The target is a DUF7148 domain-containing protein from fabids.

Target sequence: MAVPVAKASAGNYGPTDDAEDGVSLGTMVLPLNTDLQRFESLLFQWANSLCQGANLPLPVPLRVDKIPGGARLGFITVGDGKTEVLVYIDCLVFPATDNSAPIFRAIRNGPLKDKEPPGEPRIMRSLLGALKKSVEIASV

Starting nanobody sequence: EVQLVESGGGLVQAGGSLRLFCAASGFTLSDYATAWLRQAPGKRREWVALIAISGNTHYADSVKDRFTISRDNAKNTVSLQMNSLKPEDTAIYFCARIAEYGSKLWGQGTQVTVSS

Structure prediction before any mutation:
């Protein structure tokens, strides 16, 4: 007697939550003279400082990961002794193109991307300050 | 081999009810958040409901109070009870395992058609 075997889609993510599907939280056009490698490093340092929580108290803990082009801030929830991230903010630097200067974008994504996570406005205000400082420091 | 298999789709009249099932093999569903998403013809895929590892549930505004997501850990399944169905609920419904930073594993889907 044969047991039915359902098709597996291992490794198939499907057409979902990529950067095009995220919610834009803001953009900043960067000066053409910006050292983008330095700027990304400063951005990651800022993101790590948020994880420590010392300078900006937040209602939920954050996890920071380095990703291509920038940093990912994951909002951590805890259930049954396990952690998970269901919403995150990608802080991304896009290099200049033929048609544009370099651009920084902050994008909320994840399965719960349509609802503002706790502490997001405080994070975005902190980010704005960090961006201004990082542009000054990363001038070539 | 990890698998997710959706079932329970079909044709139903507006105002009716339908229950979808998502069976997992090769992993334990309660170790992950699980979501239902749907894709209507000509539209992008949208999330519908999610049950977190903690058991907390979340719903899109368009289905809140009509749909209920639940998890049966003994059977390693997640289900979606859909009540008060409307023609705009017509779509292919997908079950997805949510892993690190929202990465998804999902199957072929099950068609739900709501006739007016």

All structures and binding outcomes described here were computed predictions, not measurements.

## Variant 1: A52->T, S103->R

The starting nanobody, numbered sequentially along its chain, served as the first template. A52->T changed a CDR2 alanine that grazed target E84 and L86, and S103->R a CDR3 serine that grazed target Y13. The predicted effect was negative. No reliable pose emerged, so neither of the larger side chains could be singled out as the cause.

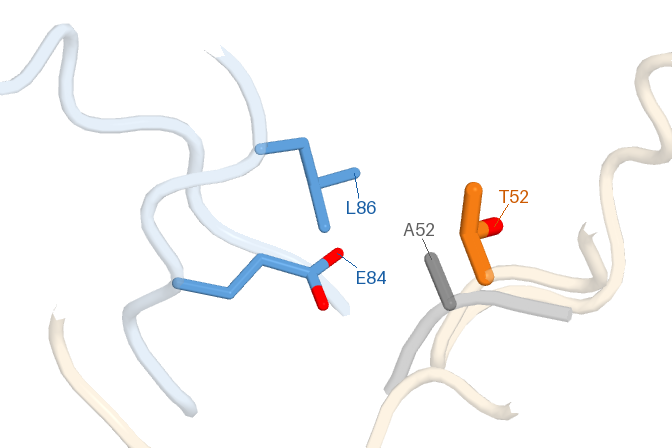
A52->T beside target E84 and L86, with the old side chain in gray, the new one in orange and target residues in blue. Throughout, dashed lines are the polar contacts of just the one model drawn; the description keeps to bonds found in a majority of the models.

## Variant 2: I98->P, L105->F

Both changes fell in CDR3, where I98 lightly touched target P111 and L105 brushed target N12. Predicted binding was reduced, and the nanobody could not be placed with confidence. Proline removes a backbone NH and restricts the chain, so it may have distorted the loop, although the bulkier phenylalanine could also have contributed.

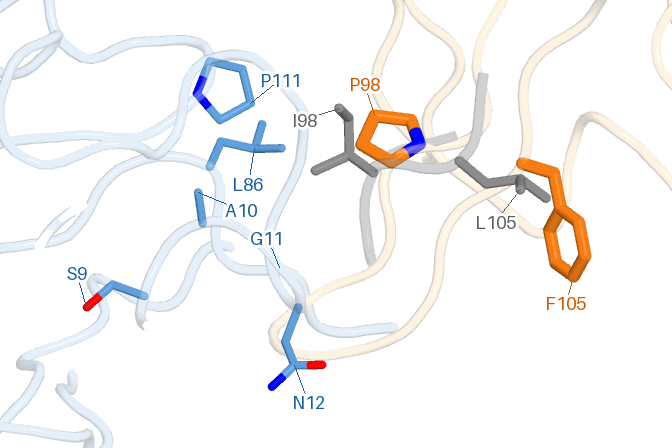
I98->P and L105->F, with target N12, L86 and P111.

## Variant 3: Y101->R

Y101->R replaced a CDR3 tyrosine that hydrogen-bonded to target R63 and lay against R63, D65, R72 and V85. The result was a predicted loss, with no dependable pose. Arginine could in principle pair with target D65, but in this template it may have been held too close to the target's two arginines.

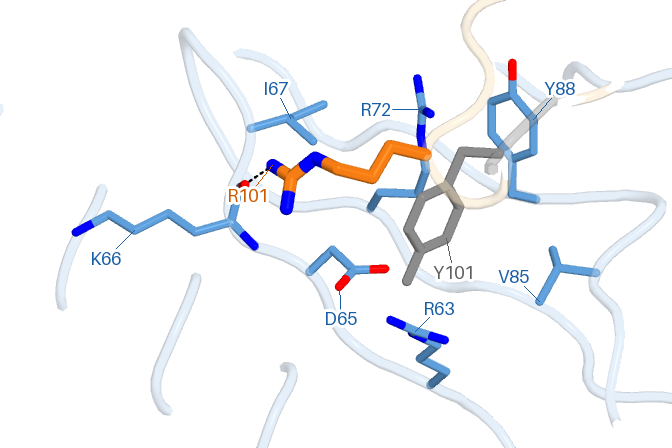
Y101->R among target R63, D65, R72 and V85.

## Variant 4: H58->D, K104->R

In the template, H58 of CDR2 rested on target L112, and K104 of CDR3 formed a salt bridge with target D17. Together, H58->D and K104->R were predicted to weaken binding. The new contacts were uncertain. Arginine preserved the positive charge, whereas aspartate is a poor partner for leucine, which made H58->D the more natural suspect, though it was not tested alone.

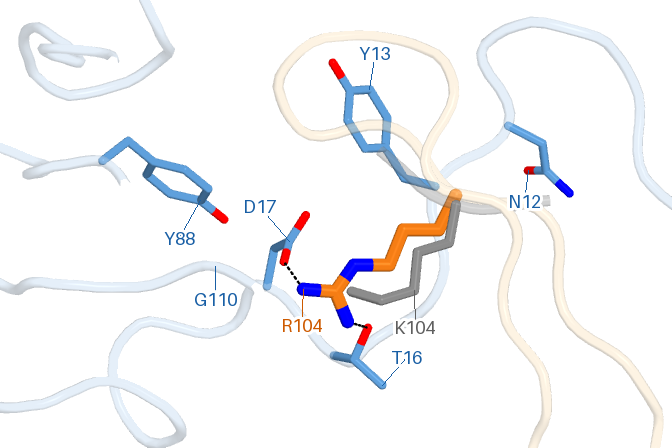
K104->R, with target Y13, T16 and D17.

## Variant 5: Y59->R, Y101->E, G102->M

Y59->R altered a CDR2 residue that skimmed target K115. In CDR3, Y101->E removed the ring lying on target R63, D65, R72 and V85, and G102->M replaced a glycine with no lasting contact. The combination was predicted to be deleterious and gave no trustworthy pose. Losing the aromatic packing, the flexibility of glycine or both could have been responsible.

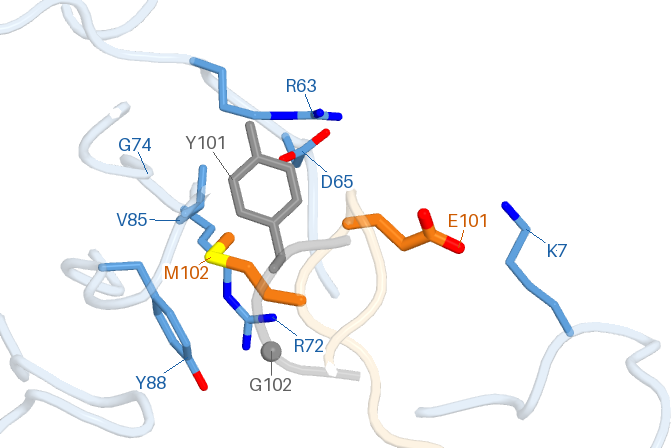
Y101->E and G102->M, with target R63, D65, R72 and V85.

## Variant 6: L50->I, Y59->L, S103->K

L50->I reshaped a CDR2 side chain packed against target L86 and P111. Y59->L and S103->K changed residues in marginal contact with target K115 and Y13, respectively. The predicted effect was negative, and the starting design remained the template. With the pose unresolved, contacts offered no explanation, though isoleucine branches nearer the backbone and may have fitted the hydrophobic patch less well.

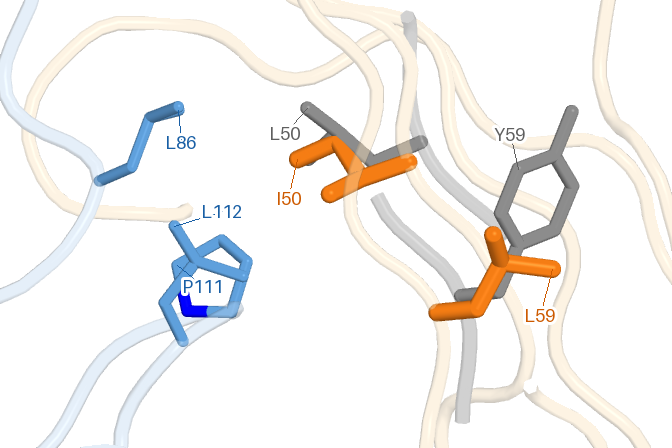
L50->I and Y59->L, with target L86, P111 and L112.

## Variant 7: S54->K, Y101->H

S54->K lengthened a CDR2 residue at the fringe of target G79, D80 and E84. Y101->H put a smaller ring where tyrosine had contacted target R63, D65, R72 and V85. Predicted binding was improved, and this variant became the template.

H101 packed against target Y13, R63 and D65, while K54 only grazed G79 and D80. The pose shifted and the framework gained contacts: binder R44 met target E20, binder R45 formed a salt bridge with target D21, and binder W47 hydrogen-bonded to the backbone of target G110. The smaller ring may have let the whole nanobody settle differently.

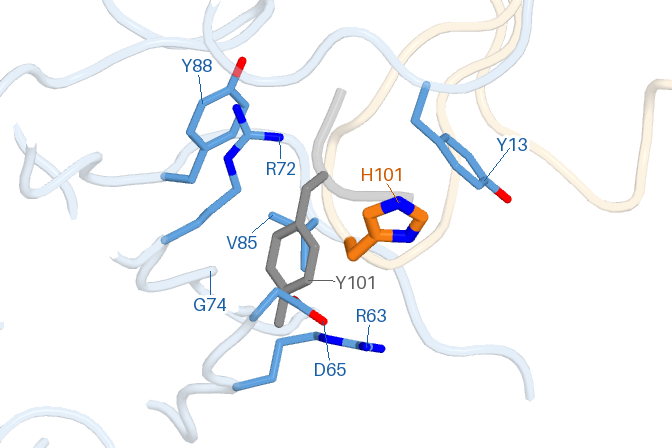
Y101->H, with target Y13, R63, D65 and R72.

## Variant 8: H101->Y

H101->Y restored tyrosine in place of the histidine lying on target Y13, R63 and D65, leaving binder K54 in place. This brought a large predicted loss, and no reliable pose remained. The histidine therefore mattered in this template, and S54->K alone did not appear to account for the preceding gain.

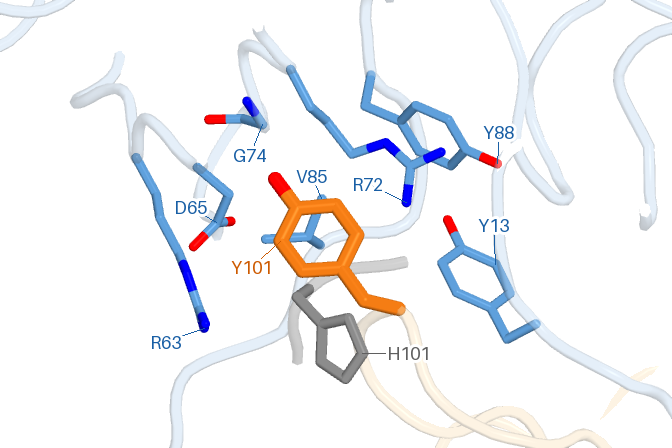
H101->Y, with target Y13, R63, D65 and R72.

## Variant 9: D31->Y, E100->Q

These changes removed two negative charges. D31 in CDR1 had formed a salt bridge with target K82, while E100 in CDR3 had paired with target R63 and shared a main-chain hydrogen bond with V85. Predicted binding was sharply reduced, with no convincing placement of the nanobody. Neither replacement could keep its salt bridge, a likely cause, although the cost could not be divided between them.

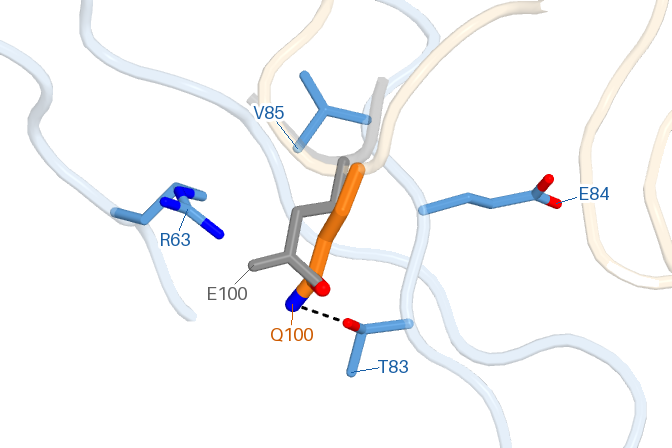
E100->Q, with target R63, E84 and V85.

## Variant 10: D31->F, A52->Y, I53->N

D31->F removed the acidic partner of target K82, and A52->Y put a large ring where alanine had brushed target E84 and L86. I53->N replaced a CDR2 residue that lay along target K82 and E84 and made a backbone hydrogen bond to E84. The predicted effect was strongly negative. No pose was dependable, but lost charge pairing, crowding and poorer packing were all plausible around this one target strand.

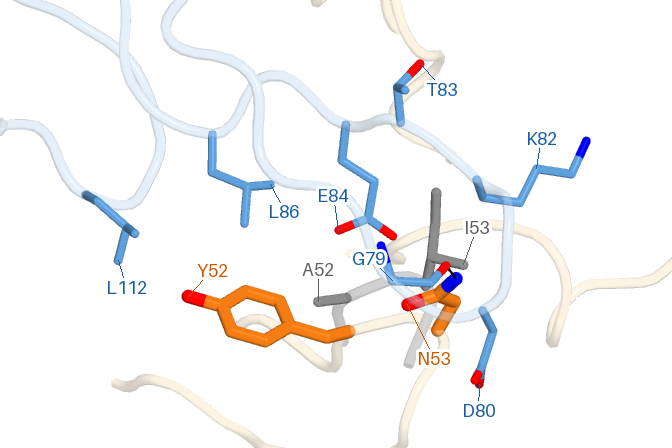
A52->Y and I53->N, with target K82, E84 and L86.

## Variant 11: A52->T

A52->T was now made alone, at the alanine bordering target E84 and L86. It was predicted to be beneficial and was carried into the template.

T52 still touched those residues only lightly, so local contacts did not explain the gain. The pose shifted, with binder H101 gaining a backbone hydrogen bond to target R72 and binder E100 losing its salt bridge to target R63. A little extra bulk may have nudged the nanobody into a better position. The contrast with variant 1 could reflect either the different template or the accompanying S103->R there.

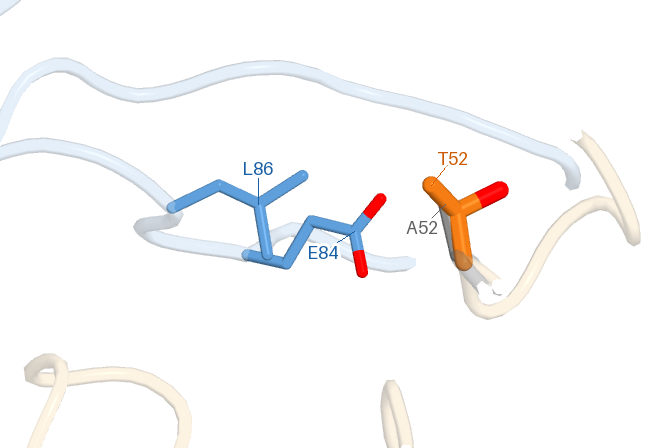
A52->T, with target E84 and L86.

## Variant 12: I98->V, K104->R, L105->M

All three CDR3 changes were conservative. In this template I98 grazed target V85 and L86, K104 paired with target D18, and L105 had no persistent contact. The variant was predicted to weaken binding.

In a shifted pose, V98 skimmed target V85, L86 and P111, R104 formed a salt bridge with target D17, and M105 found no steady partner. One salt bridge had replaced another, and the contacts gave no clear reason for the loss.

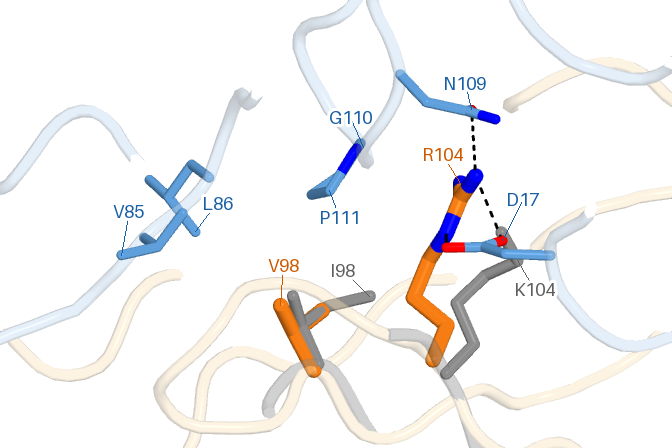
I98->V and K104->R in superimposed binders, with target D17, V85, L86 and P111.

## Variant 13: A99->D, H101->Y, S103->R

In CDR3, A99->D changed an alanine that brushed target V85. H101->Y and S103->R replaced two residues hydrogen-bonded to target R72, the former by a backbone bond. The outcome was a predicted gain, and all three changes entered the template.

R103 formed a salt bridge with target D65, Y101 lay against R63 and D65, and D99 stayed at the edge of V85. As the pose shifted, binder I98 settled onto target L86 and P111, and binder E100 gained a backbone hydrogen bond to target R63. Tyrosine had been costly in variant 8, so its new neighbours probably helped accommodate it, but no single change could be credited.

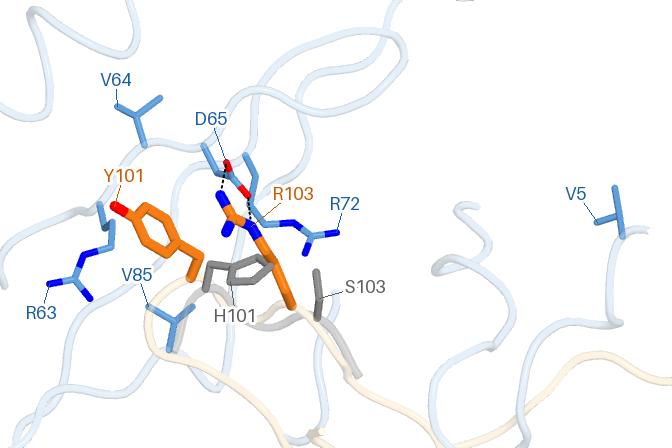
H101->Y and S103->R, with target R63, D65 and R72.

## Variant 14: L50->E, T52->K, E100->Y

L50->E and T52->K introduced charges where L50 covered target L86, P111 and L112 and T52 leaned on L86. E100->Y replaced the glutamate lying against target R63. The set was predicted to be highly deleterious.

The nanobody adopted a different pose, in which E50 and K52 had no stable contacts. Y100 lay on target K133 and I137, with a backbone hydrogen bond to Q45. The cost of burying charges on a hydrophobic patch may have driven the binder from its earlier position.

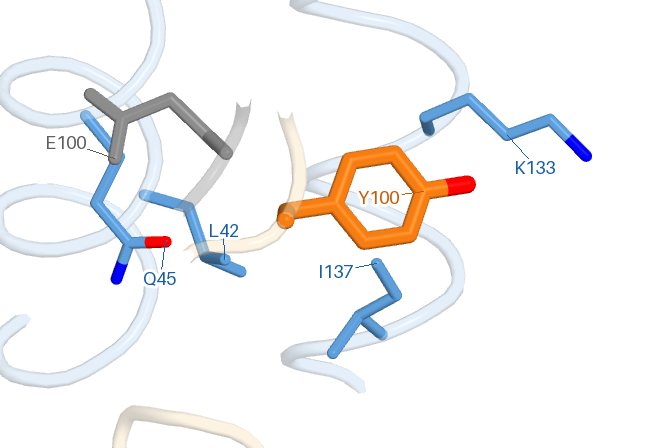
E100->Y in superimposed binders, with target Q45, K133 and I137.

## Variant 15: I53->W, Y101->R

I53->W enlarged the residue lying along target K82 and E84, and Y101->R replaced the ring on target R63 and D65. Predicted binding was reduced.

The pose shifted, and W53 extended its packing to target G79 and D80. R101 formed a salt bridge with target D65 but sat near the like charge of R63. Meanwhile binder R103 lost its bridge to D65, and binder E100 lost its contacts with R63. The broader tryptophan contact apparently did not make up for the rearrangement.

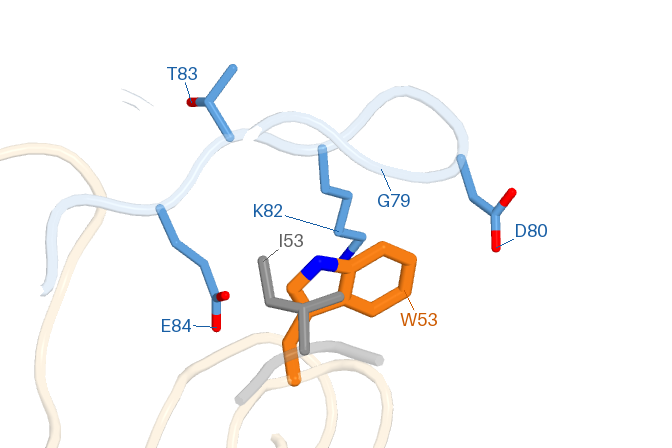
I53->W, with target G79, D80, K82 and E84.

## Variant 16: Y101->R

Y101->R was then made alone, again removing the tyrosine from target R63 and D65. It was predicted to be roughly neutral, and the template kept Y101.

R101 paired with target D65 and made a backbone hydrogen bond to R72, while binder I53 gained contact with target D80. These gains seemed to offset repulsion from target R63 and the loss of the same binder E100 and R103 contacts as before. The comparison pointed to tryptophan as the liability in variant 15 and, set against variant 3, suggested that tolerance for R101 depended on the template.

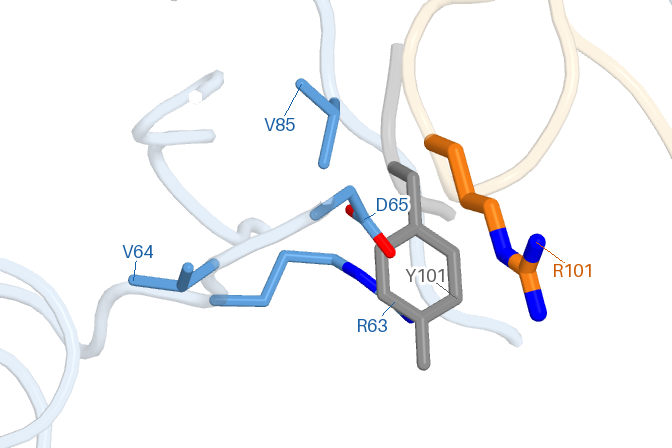
Y101->R, with target R63, D65 and V85.

## Variant 17: I53->R

I53->R put a positive charge where isoleucine had rested on target K82 and E84. The predicted effect was negative.

R53 kept that packing and the backbone hydrogen bond to target E84, but its charge lay close to K82. In the shifted pose, binder D31 lost its packing and salt bridge with K82, and framework W106 came away from target P15. Repulsion from the lysine probably disturbed the neighbouring charge pair.

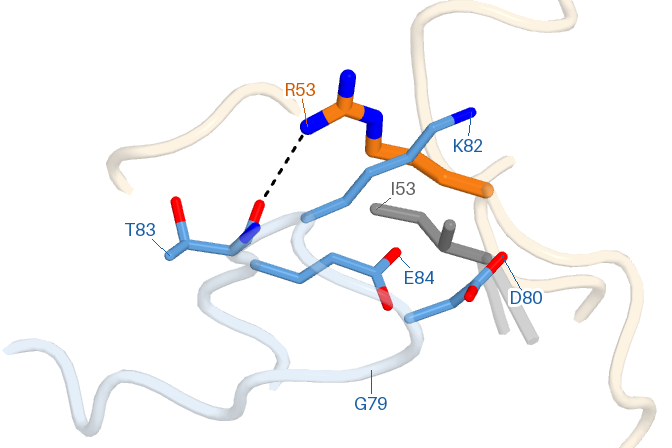
I53->R, with target D80, K82 and E84.

## Variant 18: A33->V, I53->H, E100->D

A33->V enlarged a CDR1 residue in slight contact with target E84 and L86. I53->H replaced the aliphatic side chain on target K82 and E84, and E100->D shortened the one on target R63. A large predicted loss followed, without a reliable pose. Crowding at binder position 33 or poorer packing at 53 and 100 might have contributed, but the changes could not be separated.

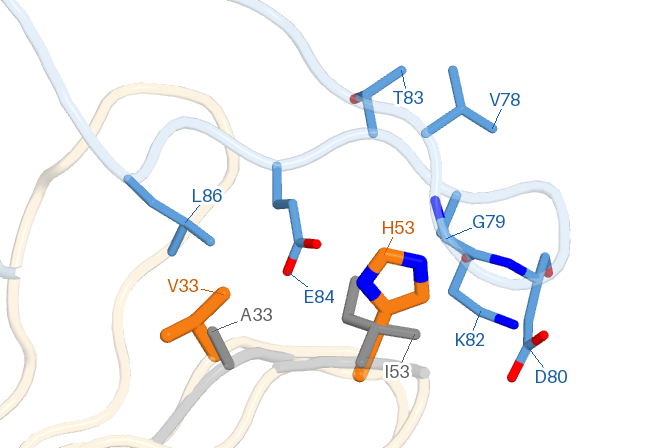
A33->V and I53->H in superimposed binders, with target K82, E84 and L86.

## The best design

Variant 13 was the best overall, with predicted binding greatly improved over the start. It carried A52->T, S54->K, A99->D and S103->R, with position 101 back at tyrosine, and its interface was modelled with confidence.

Final sequence: EVQLVESGGGLVQAGGSLRLFCAASGFTLSDYATAWLRQAPGKRREWVALITIKGNTHYADSVKDRFTISRDNAKNTVSLQMNSLKPEDTAIYFCARIDEYGRKLWGQGTQVTVSS

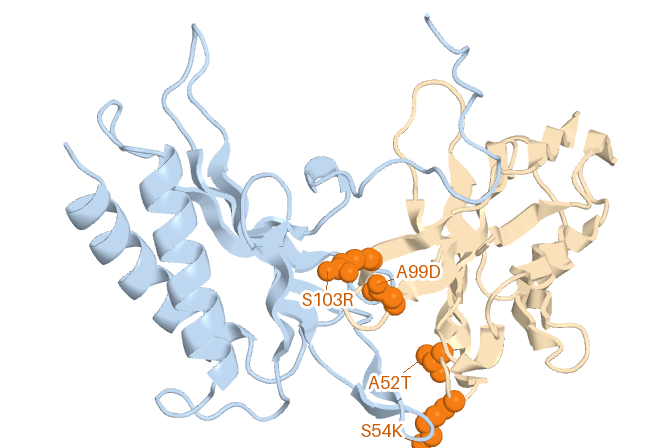
The final complex, with the target in pale blue, the binder in pale orange and side chains that differ from the start as orange spheres.

## What this target wants from a binder

The predictions favored uncharged, largely hydrophobic cover for target L86, P111 and L112, supplied by binder L50, T52, H58 and I98. At target K82 and E84, they favored an aliphatic residue at binder position 53, with an acid at 31 to pair with the lysine.

Around target R63 and D65, the preferred binder combination was E100, Y101 and R103, which provided packing and a salt bridge. The best residue at 101 depended on context: histidine was favored earlier, while tyrosine and arginine were about equal in the final template. Binder K104 added a positive partner for target D17. The framework also took part, with R44 at target E20 and D21, W47 at target G110 and P111, and W106 at target G14 and P15.

The predictions disfavored arginine, and probably tryptophan, at binder position 53. They also went against charges at 50 and 52, removal of the acids at 31 and 100, and proline at 98, although each of those was tested only alongside other changes.